The nanobody covers a patch of an EthD domain-containing protein where helices lie beside strands and loops, and arginines mix with nonpolar side chains.

Target sequence: METVFVLYRSNSGDFRFDRDYFESVHLPLVRGAWARHGLVSSTAVYPAGEGDLVAVAVNEFRDRQAARDAFGSPESEEVMNDIVRYTDLTPSRLRGVSFTY

Starting nanobody: EVQLVESGGGLVQPGGSLRLSCAASGFFFSSFSLSWVRQAPGKGLEWVATISYINGKTDYVDSVKGRFTISRDNAKKSLYLQMNSLRAEDTAVYYCAASYGILERGDLDFDYRGQGTLVTVSS

Backbone model:
């Protein structure tokens, strides 16, 4: 399993992040675009406390090649173009290195 | 099939300039962050510069700041490195590299890398 975190951070309290759109429109769009490329799940996570981290999308892929195929696919254009519909933040990507006992 | 093909290397005197190009194909280029990395003779890989996929933000290793400029053209699926004021220590094979997850300066864990182009800076 390859995990890719999409991190939405704000350096100020003046930002827009539409949770309802993100959950009801964007994440379904992501699943529709990338399920064929081995996306297993997409989860919205919102930090419970105060801080700079506004939201996280947790994308689980079958493996690293699936993640490469998804982000490199033509379907990614629609996913990327939809970001402005719910936020004025610039997301960043972080690959997860998992360790399991 | 994903390809990254570097060009523009060659022999140049100290203080000279070169422009490297990297032509990409086989993937959604604008979704990837891009880097130049280099390997001097007998040394390991060194990160040189990165340009972000989403906002075009750039970062450079300190030794090249003010001399090198990274840029990209998403319409042409191309990455560039303008190298000015070249020094002997810039001699290396330069590689174009791409990742969907490169977030920090200094990262060397790429999803795709080209075959390289040799830059020799010699008096």
């Amino acid at each position: 399993m390859e995990t890719v975190f999409v991190l939405y951070r704000s350096n100020s309290g003046d930002f827009r992040f539409d949770r309802d759109y993100f959950e009801s429109v964007h994440l379904p769009l992501v699943r529709g675009a990338w399920a064929r490329h081995g996306l297993v799940s997409s989860t919205a996570v919102y930090p419970a406390g105060e801080g700079d981290l506004v939201a996280v999308a947790v994308n689980e892929f079958r493996d690293r090649q699936a993640a490469r195929d998804a982000f490199g696919s033509p379907e990614s254009e629609e996913v990327m173009n939809d970001i402005v519909r719910y936020t004025d933040l610039t997301p960043s990507r972080l690959r997860g290195v998992s360790f399991t006992y | 099939e994903v390809q990254l093909v570097e060009s523009g290397g060659g022999l140049v005197q100290p203080g000279g300039s070169l422009r490297l190009s990297c032509a990409a194909s086989g993937f959604f280029f604008s979704s990837f962050s891009l880097s130049w990395v280099r390997q001097a003779p007998g040394k390991g890989l060194e990160w040189v510069a990165t340009i972000s996929y989403i906002n075009g933000k750039t970062d450079y290793v300190d030794s090249v700041k003010g001399r090198f400029t990274i840029s990209r053209d998403n319409a042409k699926k191309s990455l560039y490195l303008q190298m000015n004021s070249l020094r002997a220590e810039d001699t290396a094979v330069y590689y174009c590299a791409a990742s969907y997850g490169i977030l920090e300066r200094g990262d060397l864990d790429f999803d795709y890398r080209g075959q390289g182009t040799l830059v020799t800076v010699s008096s």

All structures and binding effects here are computed, and none has been measured. Numbering runs sequentially along each chain, without an antibody scheme. Each variant mutates the working design, the best nanobody so far, and is compared with it.

## Tyrosine at 32

What does tyrosine in place of Phe32 do in CDR1?

Prediction: Computed binding goes down. Both rings rest against target Phe71 and Gly72, and tyrosine adds a hydrogen bond to the target's Arg68 backbone. These contacts leave the decline unexplained, though partly burying a hydroxyl may be costly.

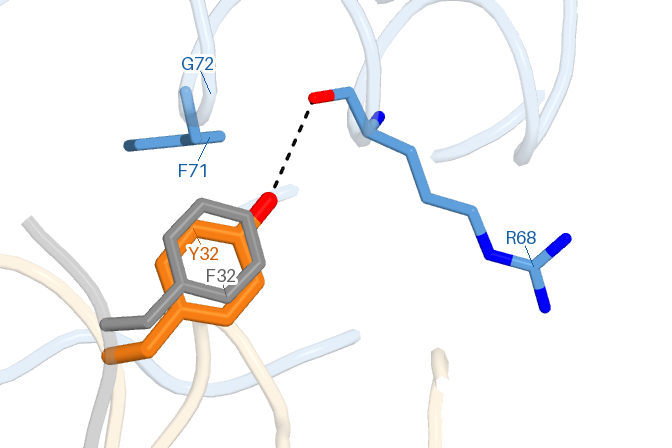
Tyrosine (orange) in place of Phe32 (gray), with target Arg68, Phe71 and Gly72 (blue). Only one of the repeated predictions is pictured each time, with dashes for its possible hydrogen bonds; some don't hold up in repeat predictions, and the text doesn't count them.

## Serine at 112

How does serine in place of Tyr112 fare in CDR3?

Prediction: It is expected to reduce affinity. Tyrosine lies against target Arg68, which serine hardly reaches. A new backbone hydrogen bond from binder Asp111 to that arginine apparently cannot make up for the ring.

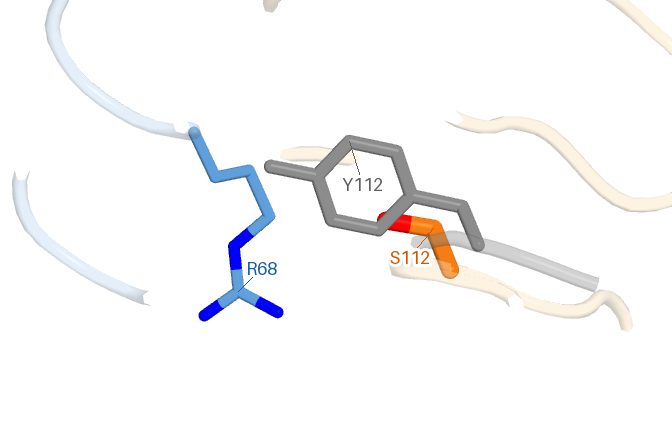
Serine in place of Tyr112, beside target Arg68.

## Glutamine at 32

What about glutamine in place of Phe32?

Prediction: Computed binding drops. Glutamine only grazes target Phe71 and Gly72, suggesting that this surface prefers a nonpolar ring. Binder Ser31 also loses a hydrogen bond to target Arg93.

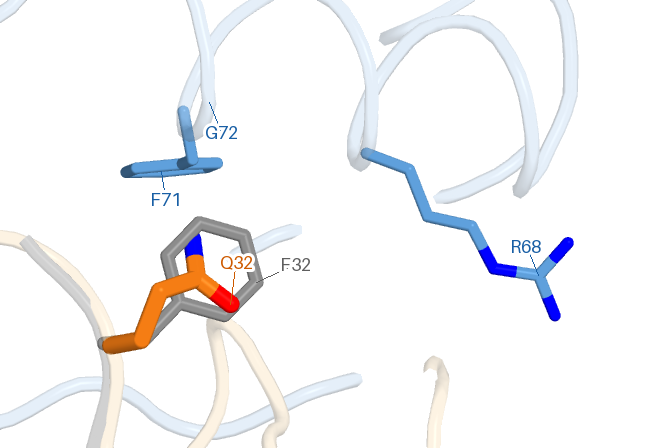
Glutamine in place of Phe32, with target Arg68, Phe71 and Gly72.

## Phenylalanine at 54

In CDR2, what follows from phenylalanine in place of Ile54?

Prediction: The mutation is expected to enhance affinity and is kept. Isoleucine touches target Thr90, while the ring also reaches Ile83 and Pro91, probably shielding more nonpolar surface from water.

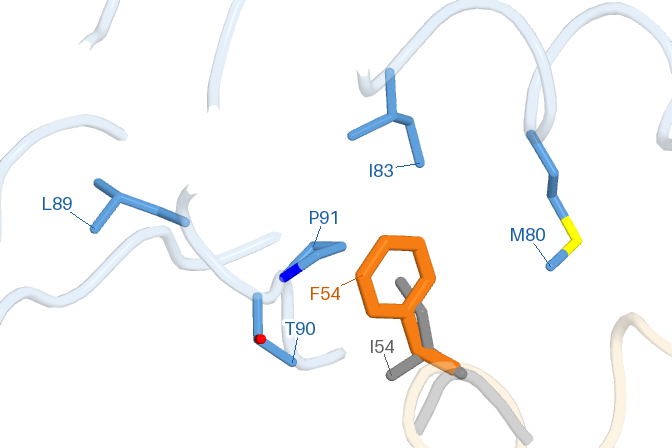
Phenylalanine in place of Ile54, with target Ile83, Thr90 and Pro91.

## Glutamine at 55

Next door, does glutamine in place of Asn55 matter?

Prediction: Computed binding is about level, so asparagine stays. Packing against target Thr90 gives way to a hydrogen bond, seemingly an even trade.

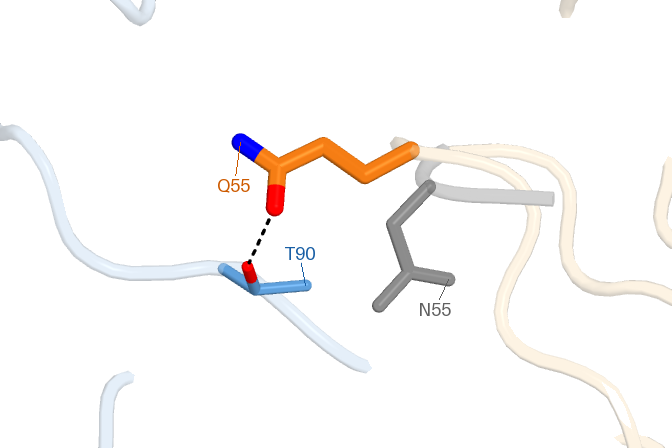
Glutamine in place of Asn55, beside target Thr90.

## Valine at 101

What happens with valine in place of Gly101 in CDR3?

Prediction: Computed binding goes up, and valine joins the working design. Glycine scarcely meets target Arg93, whereas valine lies along Arg93, Leu94 and Arg95. Its branched side chain plausibly fills vacant space against this strand.

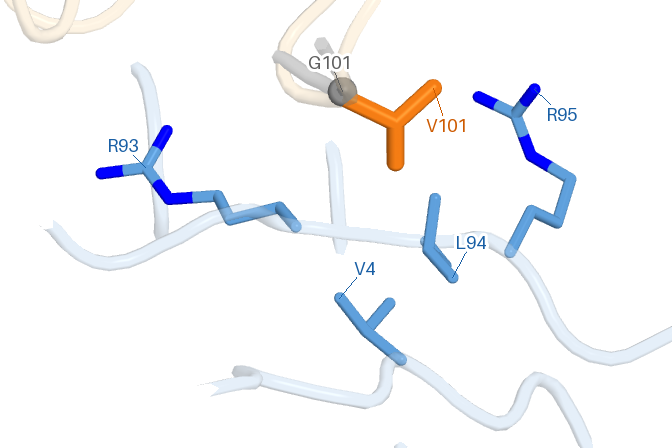
Valine in place of Gly101, with target Arg93, Leu94 and Arg95.

## Positions 28, 54, 101 and 102

What comes of combining methionine in place of Phe28, isoleucine in place of Phe54, glycine in place of Val101 and leucine in place of Ile102?

Prediction: Computed binding falls sharply. Methionine keeps most of the ring's contacts but loses target Met80. Glycine gives up the strand packing, and leucine lacks the backbone hydrogen bond to target Arg93. Undoing earlier gains probably contributes, but no mutation can be singled out.

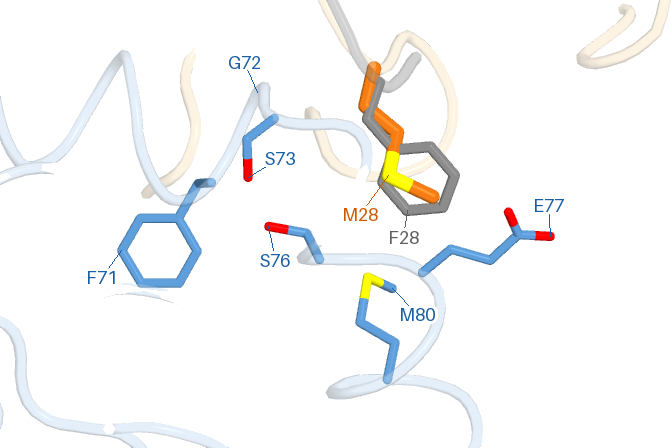
Methionine in place of Phe28, with target Gly72, Ser76, Glu77 and Met80.

## Glutamate at 102

How does the target respond to glutamate in place of the binder's Ile102?

Prediction: Affinity is expected to rise, and glutamate is carried forward. The backbone hydrogen bond to target Arg93 persists, while packing moves from target Leu94 to Ser92. A polar side chain may suit this spot, but no salt bridge appears and the cause is uncertain.

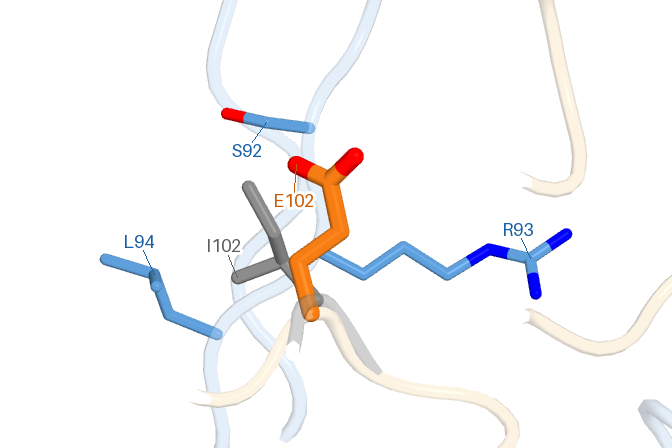
Glutamate in place of Ile102, with target Ser92, Arg93 and Leu94.

## Valine at 100

What does valine in place of Tyr100 do to CDR3's hold?

Prediction: Computed binding hardly moves, and tyrosine stays. Valine loses hydrogen bonds to target Glu2 and Arg95 and contact with Ala67 and Arg68. It retains packing against target Phe71 and a backbone hydrogen bond to Arg93, which may be what matters here.

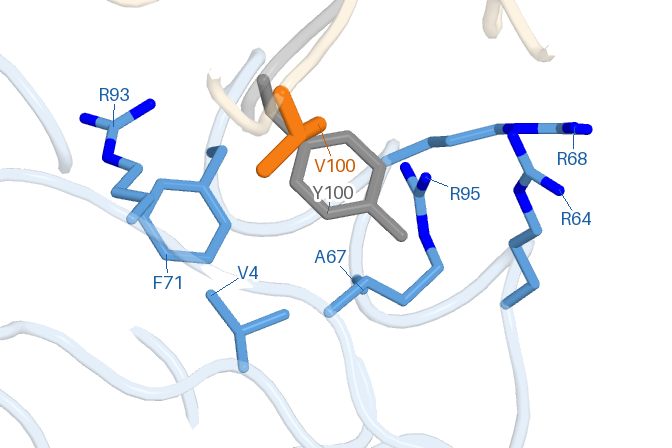
Valine in place of Tyr100, with target Phe71, Arg93 and Arg95.

## Valine at 110

And valine in place of Phe110?

Prediction: Expected affinity is much the same, so phenylalanine remains. Either side chain merely brushes target Arg64, presumably leaving little to gain or lose.

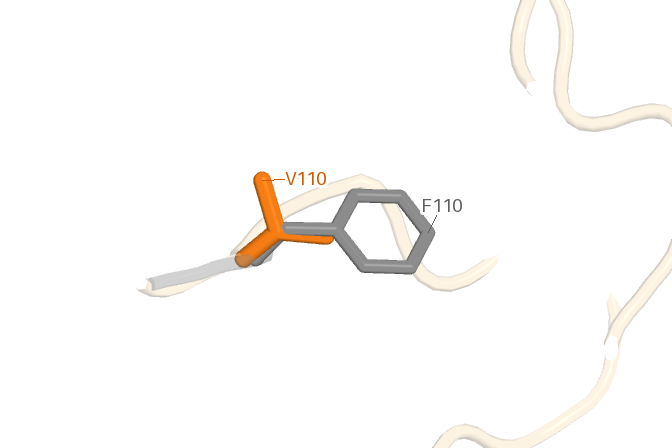
Valine in place of Phe110, with no target residue near enough to draw.

## Threonine at 32

Where does threonine in place of Phe32 lead?

Prediction: This variant is expected to reduce affinity. The ring's packing against target Phe71 and Gly72 disappears, and threonine, probably too short, finds no lasting contact. Binder Tyr100 also loses its hydrogen bond to target Glu2.

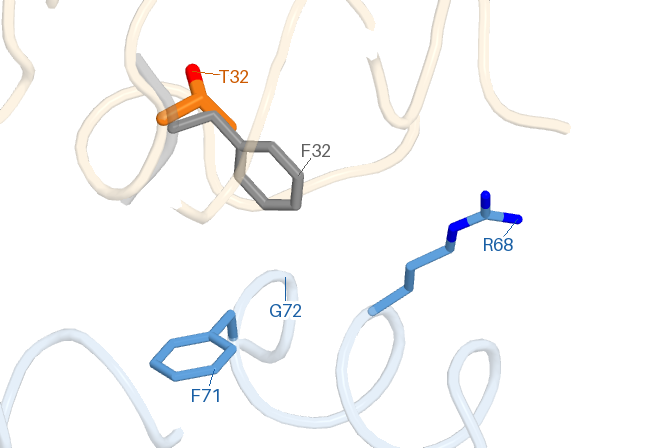
Threonine in place of Phe32, with target Arg68, Phe71 and Gly72.

## Positions 28, 100, 101 and 111

What results from glutamate in place of Phe28, asparagine in place of Tyr100, tryptophan in place of Val101 and tyrosine in place of Asp111?

Prediction: Computed binding goes down steeply, and the nanobody shifts on the target. Binder Glu28 brings negative charge close to target Glu77, and Asn100 lacks tyrosine's hydrogen bonds. Binder Trp101 still lies along the strand, while Tyr111 gains packing but forfeits salt bridges to target Arg64, Arg68 and Arg95. Poorer charge matching is a plausible cause, though the effects cannot be separated.

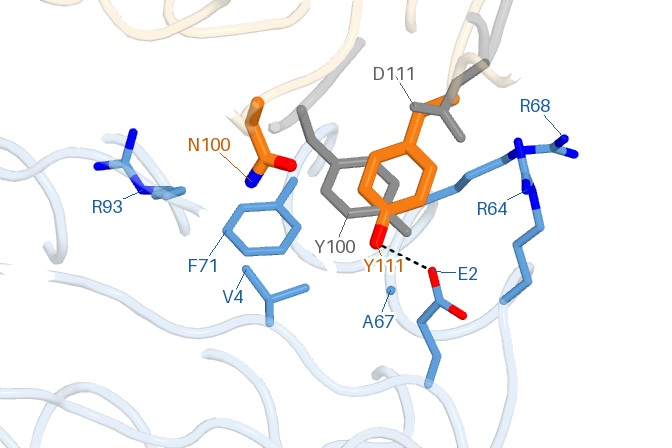
Tyrosine in place of Asp111 and asparagine in place of Tyr100, with target Arg64, Arg68 and Phe71.

## Positions 55, 109, 111 and 112

What about serine in place of Asn55, tryptophan in place of Asp109, histidine in place of Asp111 and aspartate in place of Tyr112?

Prediction: Together they are expected to reduce affinity greatly. Salt bridges from the original aspartates to target Arg64, Arg68 and Arg95 give way to packing, while binder position 55 stays peripheral. The new Asp112 pairs with target Arg68, apparently too little to compensate.

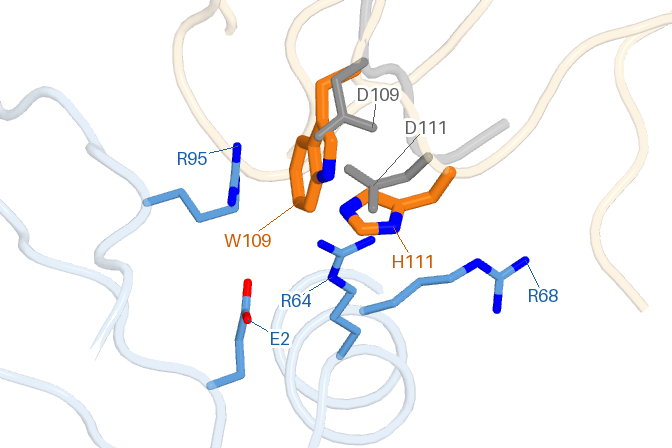
Histidine in place of Asp111 and tryptophan in place of Asp109, with target Arg64, Arg68 and Arg95.

## Positions 31, 53, 55 and 110

How does a variant fare with alanine in place of Ser31, tryptophan in place of Tyr53, aspartate in place of Asn55 and tyrosine in place of Phe110?

Prediction: Computed binding goes up, and all four enter the working design. Alanine loses serine's side-chain hydrogen bonds but keeps the backbone one to target Arg93. Tryptophan gives up a hydrogen bond to that arginine and extends the packing from target Met80 and Arg93 to Ile83 and Pro91. The other two hardly touch the target. Broader nonpolar contact may help, but no variant isolates it.

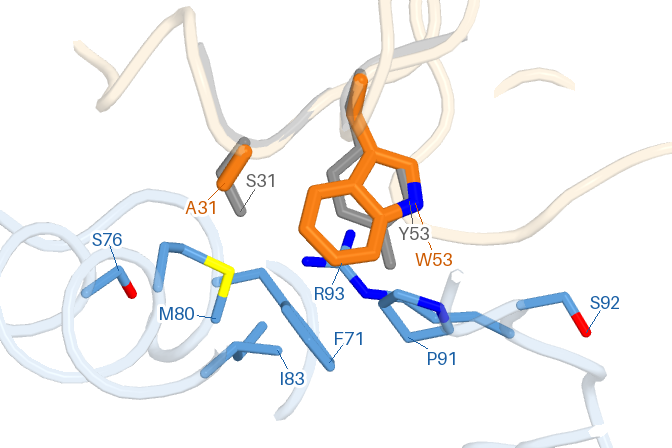
Tryptophan in place of Tyr53 and alanine in place of Ser31, with target Met80, Ile83, Pro91 and Arg93.

## Tryptophan at 100

What is the effect of tryptophan in place of Tyr100?

Prediction: A large reduction in affinity is expected. Packing here is largely preserved, but hydrogen bonds to target Glu2 and Arg95 vanish, and binder Trp53 loses target Ile83. Since valine sheds the same bonds with little effect, bulk is the likelier problem.

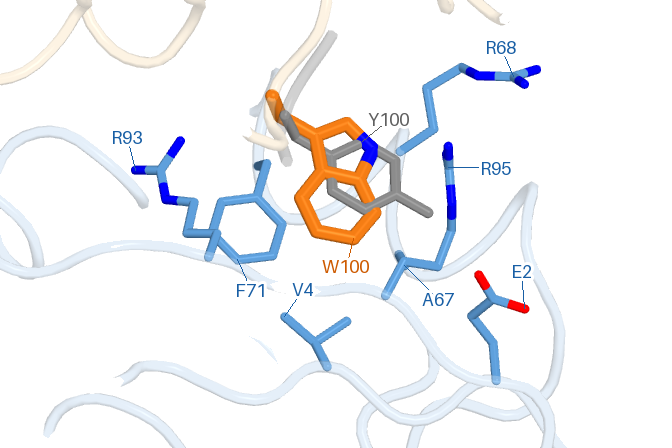
Tryptophan in place of Tyr100, with target Glu2, Phe71 and Arg95.

## Threonine at 102

Does threonine in place of Glu102 change anything?

Prediction: Computed binding holds about steady, and glutamate stays. Threonine preserves the packing against target Ser92 and the hydrogen bonds to the target's Arg93 backbone, suggesting that negative charge is unnecessary here.

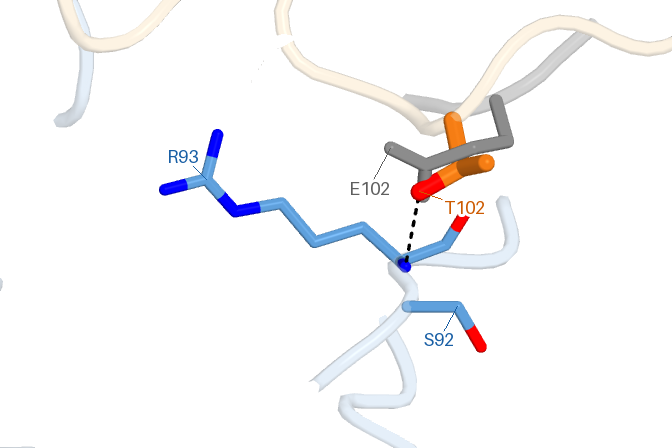
Threonine in place of Glu102, with target Ser92 and Arg93.

## Positions 100, 109, 110 and 111

What follows from phenylalanine in place of Tyr100, threonine in place of Asp109, arginine in place of Tyr110 and glutamate in place of Asp111?

Prediction: Computed binding goes far down. Phenylalanine loses the hydroxyl's hydrogen bonds, and neither threonine nor arginine holds a stable contact. Glutamate pairs with target Arg68 but not Arg64 or Arg95. The depleted salt bridges are a likely cause, though each mutation's share is unknown.

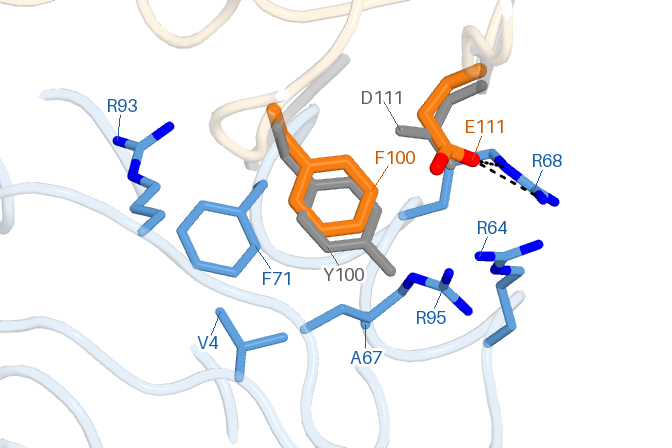
Phenylalanine in place of Tyr100 and glutamate in place of Asp111, with target Arg64, Arg68 and Arg95.

## Valine at 100 in a new setting

With the working design now changed, how does valine in place of Tyr100 fare?

Prediction: Expected affinity is again essentially unchanged, and tyrosine is retained. Valine makes fewer contacts but still meets target Phe71 and keeps its backbone bond to Arg93, which seems sufficient.

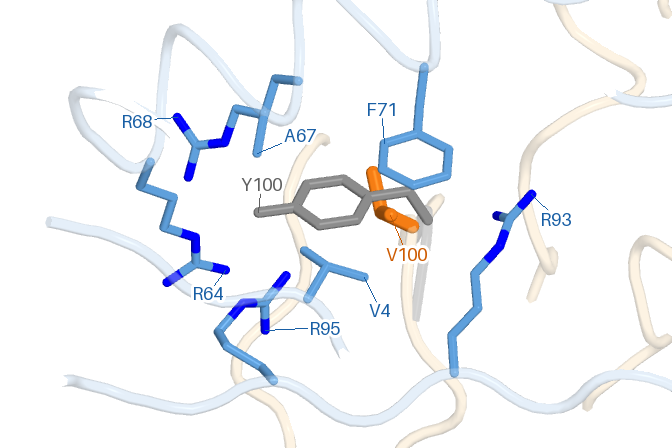
Valine in place of Tyr100, with target Arg68, Phe71 and Arg93.

## What the target wants

The best design carries Ala31, Trp53, Phe54, Asp55, Val101, Glu102 and Tyr110. Its computed binding is far above the starting nanobody's, and its interface is modelled with confidence.

Final nanobody: EVQLVESGGGLVQPGGSLRLSCAASGFFFSAFSLSWVRQAPGKGLEWVATISWFDGKTDYVDSVKGRFTISRDNAKKSLYLQMNSLRAEDTAVYYCAASYVELERGDLDYDYRGQGTLVTVSS

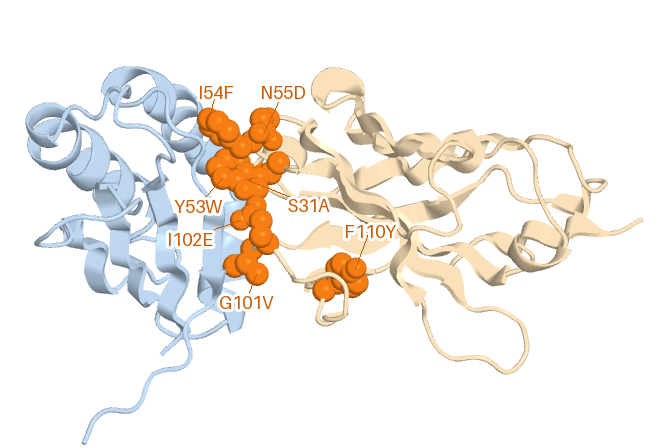
The whole complex, with the target pale blue, the nanobody pale orange and its mutated side chains as orange spheres.

In CDR1, the predictions favor phenylalanine at 32, against target Phe71 and Gly72, over every polar replacement tried. Binder Phe28 covers the neighbouring helix, though it is never varied alone. In CDR2 they favor Phe54, and possibly Trp53, spreading rings over target Ile83 and Pro91.

In CDR3 they favor valine at 101 and glutamate or threonine at 102, with backbone hydrogen bonding to target Arg93. Binder position 100 accepts tyrosine or valine, and Tyr112 is preferred to serine against target Arg68. Aspartates at binder 109 and 111 appear to suit the target's arginine cluster, although that evidence comes from combined mutations.

The predictions argue against tryptophan at binder position 100 and, less directly, against removing those aspartates or placing negative charge beside target Glu77.